# Fitting a nanobody to the mercuric resistance operon regulatory protein

A surface that mixes charged and oily groups poses a chemical problem: a binder must cover the nonpolar patches without stranding charges away from water or a partner. This site on the mercuric resistance operon regulatory protein from Alphaproteobacteria is such a surface, with aspartates and arginines beside proline, valine and leucine.

Target sequence: MIAIGEASRRSGVGIETIRYYEREGVVPRPVRAANNRRLYSEDDVGRLRFLKRCRDLGFPLADAKALLELSHRDDDECQSVKTIAERHTAKVREKIEELQRLEAALAELTRNCSDGNVSCPMLNRLSR

Starting nanobody: EVQLVESGGGLVQAGGSLRLSCVASGIRRPSRQMAWYRQPPGNERDWVATIYNDETYYADSVKGRFTVSRDNAKNTLYLQMNSLEPEDTATYYCWDHLRMIWGQGTLVTVSS

In silico complex, binder last:
Amino acid sequence: MIAIGEASRRSGVGIETIRYYEREGVVPRPVRAANNRRLYSEDDVGRLRFLKRCRDLGFPLADAKALLELSHRDDDECQSVKTIAERHTAKVREKIEELQRLEAALAELTRNCSDGNVSCPMLNRLSR
Amino acid sequence: EVQLVESGGGLVQAGGSLRLSCVASGIRRPSRQMAWYRQPPGNERDWVATIYNDETYYADSVKGRFTVSRDNAKNTLYLQMNSLEPEDTATYYCWDHLRMIWGQGTLVTVSS
Repeated sequence: MIAIGEASRRSGVGIETIRYYEREGVVPRPVRAANNRRLYSEDDVGRLRFLKRCRDLGFPLADAKALLELSHRDDDECQSVKTIAERHTAKVREKIEELQRLEAALAELTRNCSDGNVSCPMLNRLSR
Repeated sequence: EVQLVESGGGLVQAGGSLRLSCVASGIRRPSRQMAWYRQPPGNERDWVATIYNDETYYADSVKGRFTVSRDNAKNTLYLQMNSLEPEDTATYYCWDHLRMIWGQGTLVTVSS
């Protein structure tokens, strides 16, 4: 088993985030050694790394926790994992559409500003 | 469905011994990390012992008196409790660290 600093380095999860996950029941509390020192197994590190990867993909913490719990089940929960992933994909698609609309709006504003007008249409549109 | 069922609790005189068992059912593979916790009456659940692969860890209050072990072929975790004291009176719970599940508990009462 390893100390919290090494667990943090190996998982990519910050020390204060590890402590937060323990307090909130997202991950199990660690074994305590002499001097009340936290000890982490390779499985603990793997759990933290899994959460890190889920969070990097944009999953809310609640969904990351649900995916983690499903990954450790002994039955086939592929449909439950698919449902969570499809819901998140739908949210990501909505954001892509928003960003595409923003891109188009900025392109229009930039084009209008390059017309050589005495006032900047981009600033006028943003202030209206 | 994965379930943990503890057994072996009971009433014992101070200085006596008990062996607790925890049988895991519905698992495809044994968890590398299993633990025993105990909840004294009116108190919070305290860590007692952990087994990780072949390594064992103990709370200071039980070190030298309690031994955690397991039989992966039977999916069974054991706690051998020797030199029992009245302060060891508690409901003892099995914990599967991989699956984050508890057993139902088994009561140990140590009389003076």

All structures and binding effects described here are predicted by computation rather than measured in a laboratory. Numbering is sequential along each chain, not by an antibody scheme. Each round makes replacements in the incumbent, the best design so far, either in its binding loops (CDRs) or in its framework.

## Round 1

Q: What does T50R/E55L, in CDR2, do to the starting design?

A: The predicted effect is strongly negative. Thr50 rests against target Val31 and Glu55 grazes target Met1, but the variant cannot be placed reliably. A long, charged arginine may fit badly beside valine, though neither replacement is tested alone.

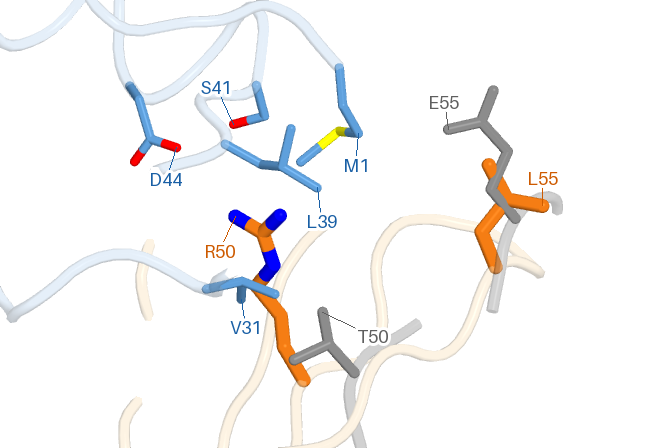
T50R/E55L near target Met1 and Val31, with old side chains gray, new ones orange and target residues blue. Each close-up shows one of several predicted models, with close polar atoms joined by dashes; the description keeps to bonds found in a majority of the models.

## Round 2

Q: Does adding a side chain in CDR1 with G26M matter?

A: The score is essentially unchanged, and the incumbent stays. Methionine, like glycine, only brushes target Asp74.

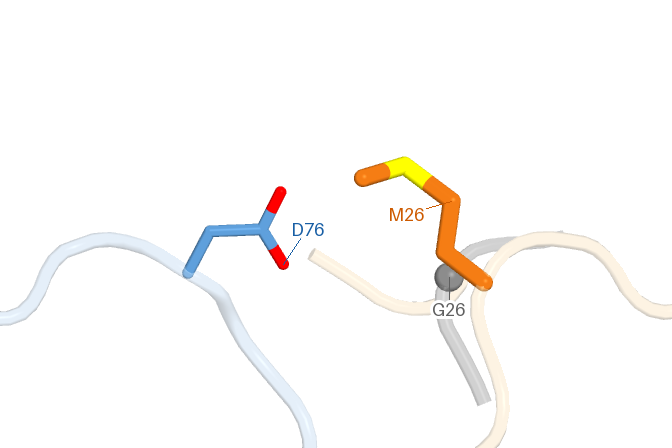
G26M shown with target Asp76.

## Round 3

Q: What about R29Y, which trades a CDR1 charge for a ring?

A: The predicted effect is neutral, so it is not kept. Either side chain only skims target Asp74, and a new contact between binder Arg28 and target Asp75 brings no evident benefit.

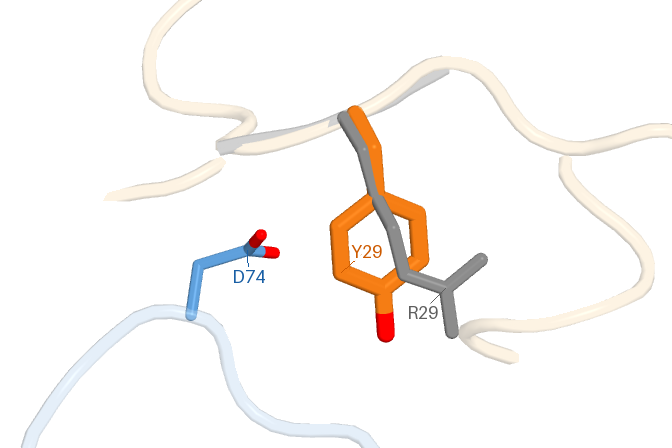
R29Y beside target Asp74.

## Round 4

Q: How does H97N/R99Q, placing two amides in CDR3, fare?

A: It is superior by the score and becomes the incumbent. Asn97 gives up histidine's packing against target Pro28, keeps the hydrogen bonds to target Asp44 and Arg47, and adds a side-chain bond to Arg47. An amide both donates and accepts hydrogen bonds, which may suit this oppositely charged pair.

Gln99 loses arginine's salt bridge to target Asp74. Elsewhere, binder Tyr37 meets target Pro28 and binder Glu44 pairs with target Arg29, so the gain has no single clear source.

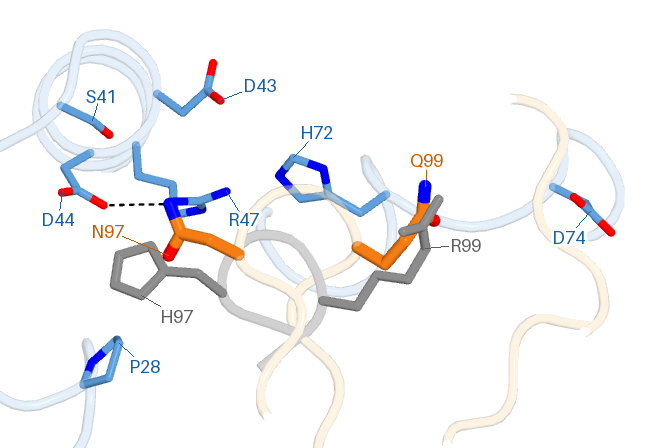
H97N/R99Q with target Pro28, Asp44, Arg47 and Asp74.

## Round 5

Q: What follows from Q33N/N97D, a shorter amide in CDR1 and an acid in CDR3?

A: This is a far poorer predicted binder, with no dependable bound arrangement. Asn33 may be too short to keep glutamine's hydrogen bond to target Ser41, and Asp97 may repel target Asp44. Either could be responsible.

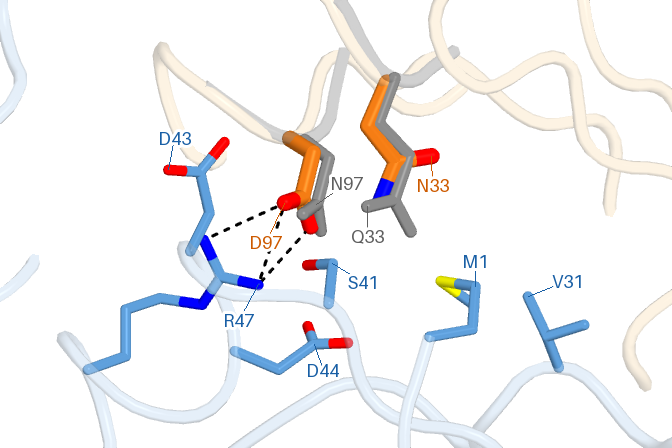
Q33N/N97D near target Ser41, Asp44 and Arg47.

## Round 6

Q: Y57L/W95V makes aromatic positions in CDR2 and CDR3 aliphatic. What happens?

A: The variant is far inferior by the score, and its placement is uncertain. In the incumbent, Tyr57 covers target Met1, Val31 and Leu39, while Trp95 lies against target Pro28. Smaller side chains plausibly leave gaps over these nonpolar patches.

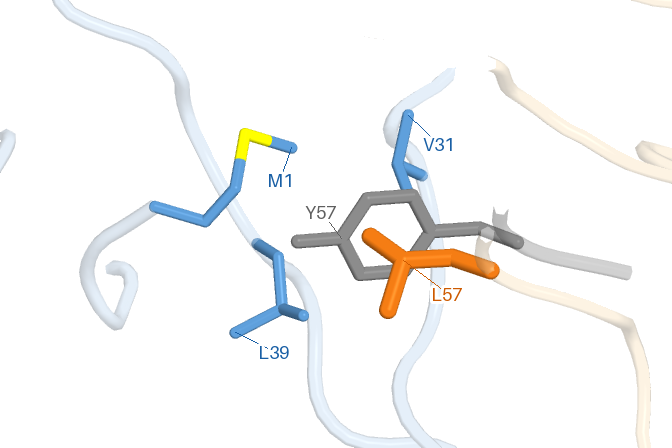
Y57L with target Met1, Val31 and Leu39.

## Round 7

Q: How does Y52W/L98R, a larger CDR2 ring plus a CDR3 charge, compare?

A: Its predicted effect is negative. Trp52 touches target Met1 and Ser41 just as tyrosine does. Arg98 exchanges leucine's backbone hydrogen bond to target His72 for a salt bridge with target Asp74. These contacts do not readily explain the decline.

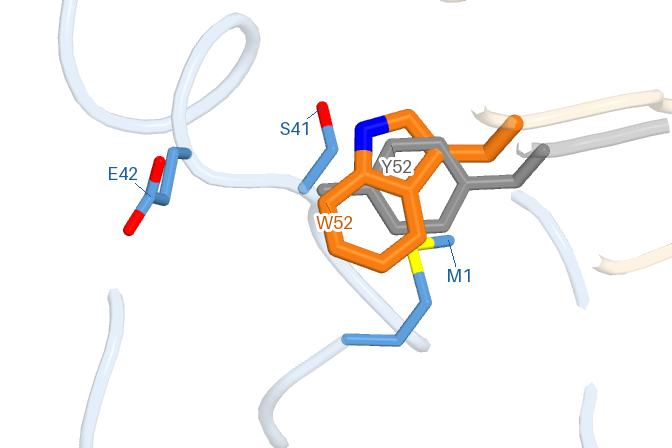
Y52W beside target Met1, Ser41 and Glu42.

## Round 8

Q: And L98V, a shorter branched side chain in CDR3?

A: It gives a better predicted binder and is carried forward. Val98 loses the backbone bond to target His72 and only grazes target Asp43, Arg47 and His72. Valine may favor a useful loop shape, but the contacts offer no explanation.

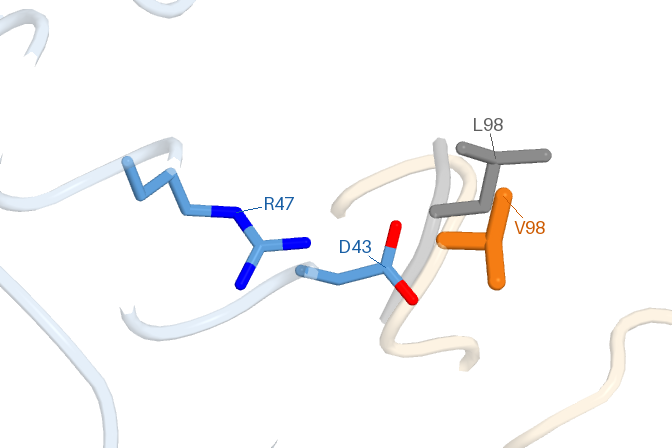
L98V near target Asp43 and Arg47.

## Round 9

Q: What if R32G/N97G removes side chains from CDR1 and CDR3?

A: The predicted effect is sharply negative, and no trustworthy complex emerges. Glycine can reproduce neither binder Arg32's salt bridge to target Asp43 nor Asn97's side-chain bond to target Asp44. It may also loosen both loops.

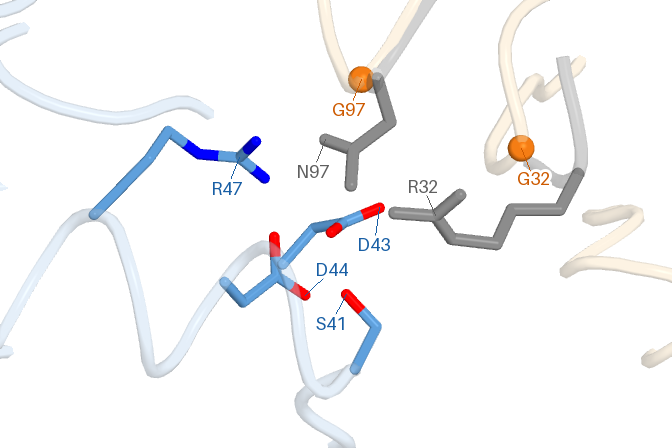
R32G/N97G with target Asp43, Asp44 and Arg47.

## Round 10

Q: M100Y swaps a flexible CDR3 side chain for a ring. What is the result?

A: Superior by the score, it becomes the incumbent. Tyr100 retains methionine's packing against target Arg47, Leu68 and His72, extends it to Pro28 and Glu69, and makes a backbone hydrogen bond to target Arg73. The backbone of binder Val98 also gains a bond to target Arg47. The broad ring seems to fill the space between the target's loop and helices more fully.

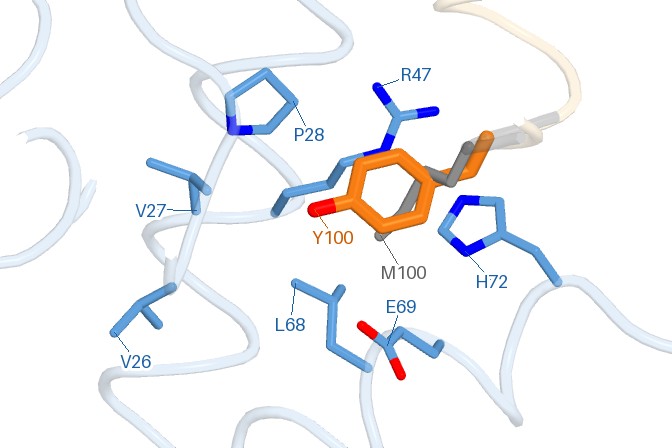
M100Y among target Pro28, Arg47, Leu68, Glu69 and His72.

## Round 11

Q: How does Y100L do at the same position?

A: Leucine makes a poorer predicted binder. It still meets target Arg47, Leu68 and His72, but the contacts gained with tyrosine disappear, including Val98's bond. Reach and shape apparently matter beyond hydrophobicity.

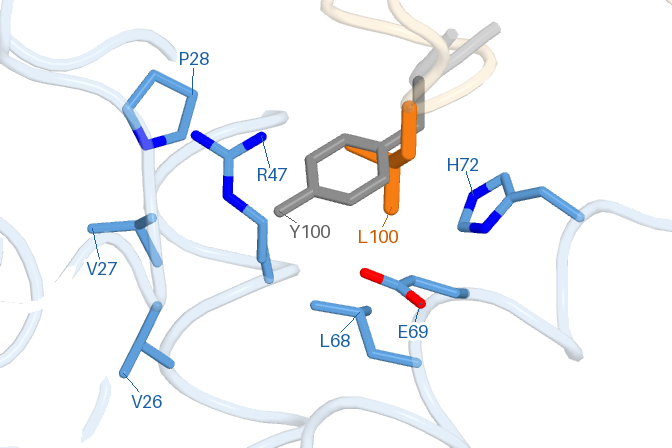
Y100L among target Pro28, Arg47, Leu68 and His72.

## Round 12

Q: What does R32H change in CDR1?

A: The score stays about level, and the incumbent keeps arginine. Histidine replaces the salt bridge to target Asp43 with a hydrogen bond, suggesting that a full positive charge is optional here.

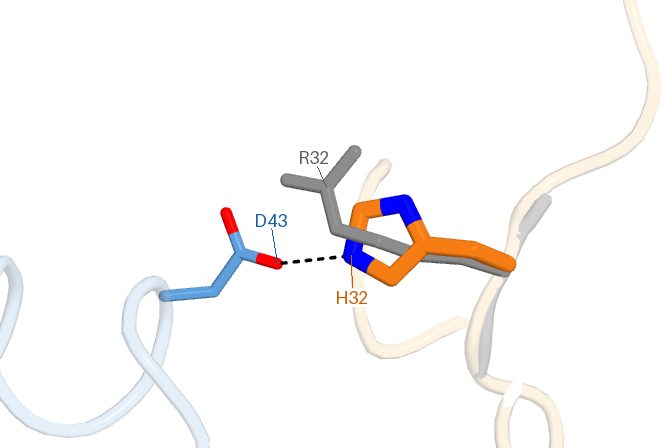
R32H beside target Asp43.

## Round 13

Q: Where does R32N/Y100E, an amide in CDR1 and an acid in CDR3, lead?

A: It yields a much poorer predicted binder that lacks a reliable pose. Asn32 may fall short of target Asp43, while Glu100 would remove the ring and put negative charge near target Leu68 and Glu69. The two effects cannot be separated.

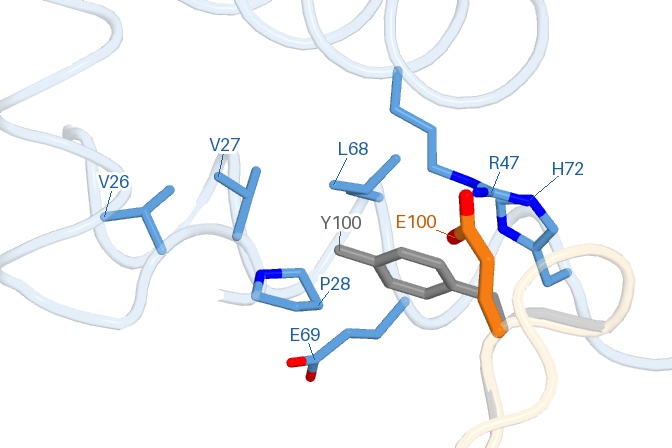
Y100E laid onto the incumbent's pose, near target Arg47, Leu68 and Glu69.

## Round 14

Q: What comes of replacing two CDR2 tyrosines with Y52F/Y57R?

A: By the score it is greatly inferior, with no convincing placement. Phe52 keeps a ring where tyrosine meets target Met1 and Ser41, whereas Arg57 brings charge to where tyrosine covers target Val31 and Leu39. The latter seems the likelier cause, although it is not isolated.

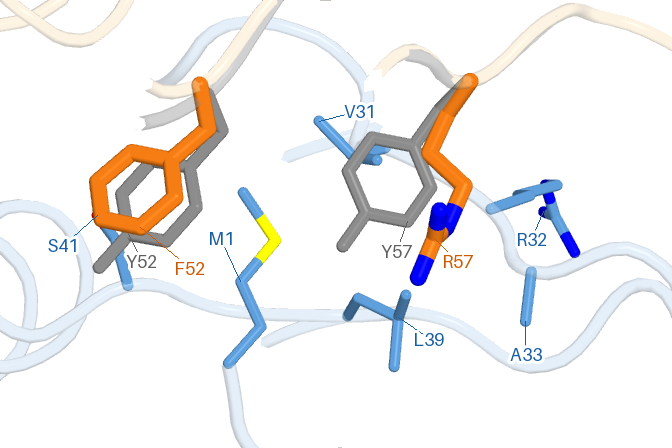
Y52F/Y57R laid onto the incumbent's pose, near target Met1, Val31, Leu39 and Ser41.

## Round 15

Q: How does Y100R, a positive charge in CDR3, perform?

A: The predicted effect is negative. Arg100 packs against target Leu68 and His72 and hydrogen-bonds to target Ser71 and the Leu68 backbone. However, it sits close to the positive target Arg47, which loses its bond to binder Val98. Repulsion and lost packing probably outweigh the new bonds.

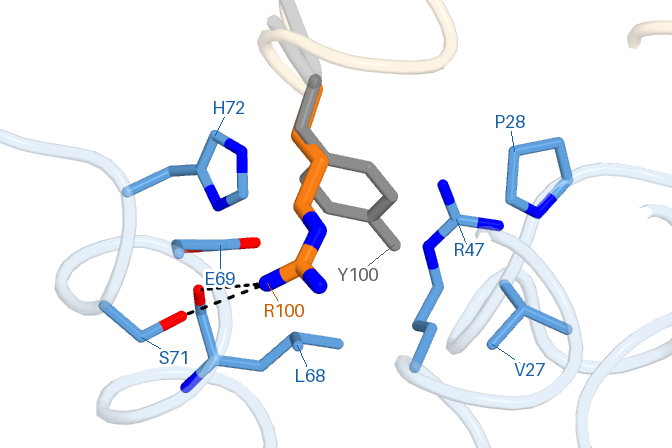
Y100R with target Arg47, Leu68, Ser71 and His72.

## Round 16

Q: What does a smaller aromatic ring do in CDR3, with W95Y?

A: The variant is inferior by the score. Tyr95 still lies against target Pro28 and adds a hydrogen bond to target Arg47. Yet binder Val98 loses its own bond to Arg47, and binder Tyr100 loses contact with target Pro28 and Glu69. The local gain appears to come at its neighbors' expense.

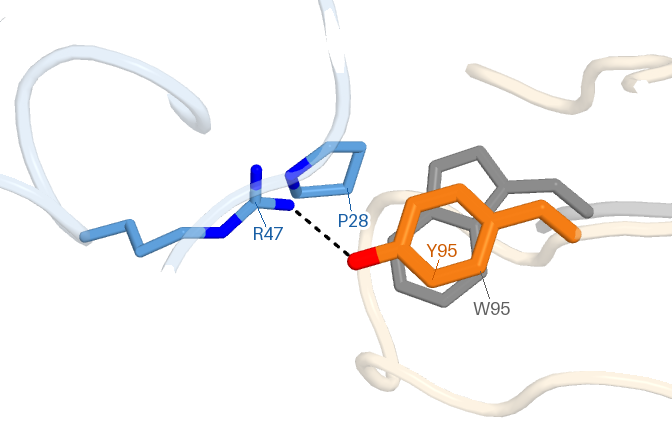
W95Y beside target Pro28 and Arg47.

## What this target wants

The best design is the incumbent from round 10, carrying H97N/L98V/R99Q/M100Y. It is a far better predicted binder than the start, with a confidently modelled interface.

Final nanobody: EVQLVESGGGLVQAGGSLRLSCVASGIRRPSRQMAWYRQPPGNERDWVATIYNDETYYADSVKGRFTVSRDNAKNTLYLQMNSLEPEDTATYYCWDNVQYIWGQGTLVTVSS

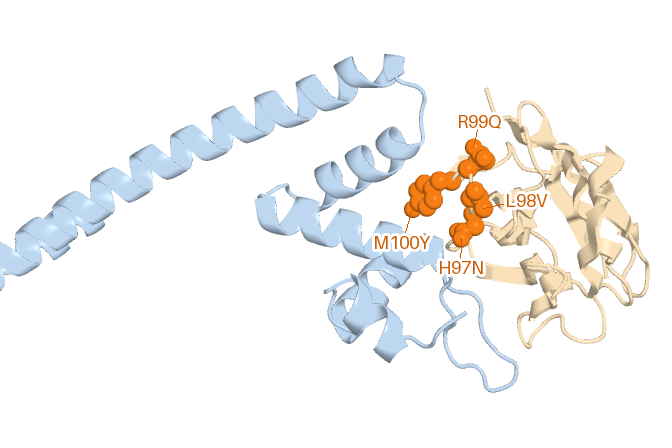
The final complex, with the target pale blue, the binder pale orange and the H97N/L98V/R99Q/M100Y side chains as orange spheres.

The predictions favor broad aromatic side chains over the nonpolar patches. Binder Tyr100 spans target Pro28, Arg47, Leu68 and His72, and outperforms methionine, leucine and arginine. Binder Trp95, preferred to tyrosine, joins framework Tyr37 and Trp102 around target Pro28. Binder Trp47, Thr50, Tyr52 and Tyr57 together cover target Met1, Val31 and Leu39.

For the polar groups, they favor matched partners: a neutral amide at binder position 97 for target Asp44 and Arg47, arginine or histidine at 32 for target Asp43, and glutamine at 33 for target Ser41. The evidence at 33 and 97 comes only from paired replacements. At 98, valine is preferred to leucine.

The predictions disfavor positive charge at position 100 and new bonds that cost existing packing. Judging from paired replacements, they also argue against charges over the target's Val31 patch, shrinking the aromatic contacts, and stripping the polar partners to glycine.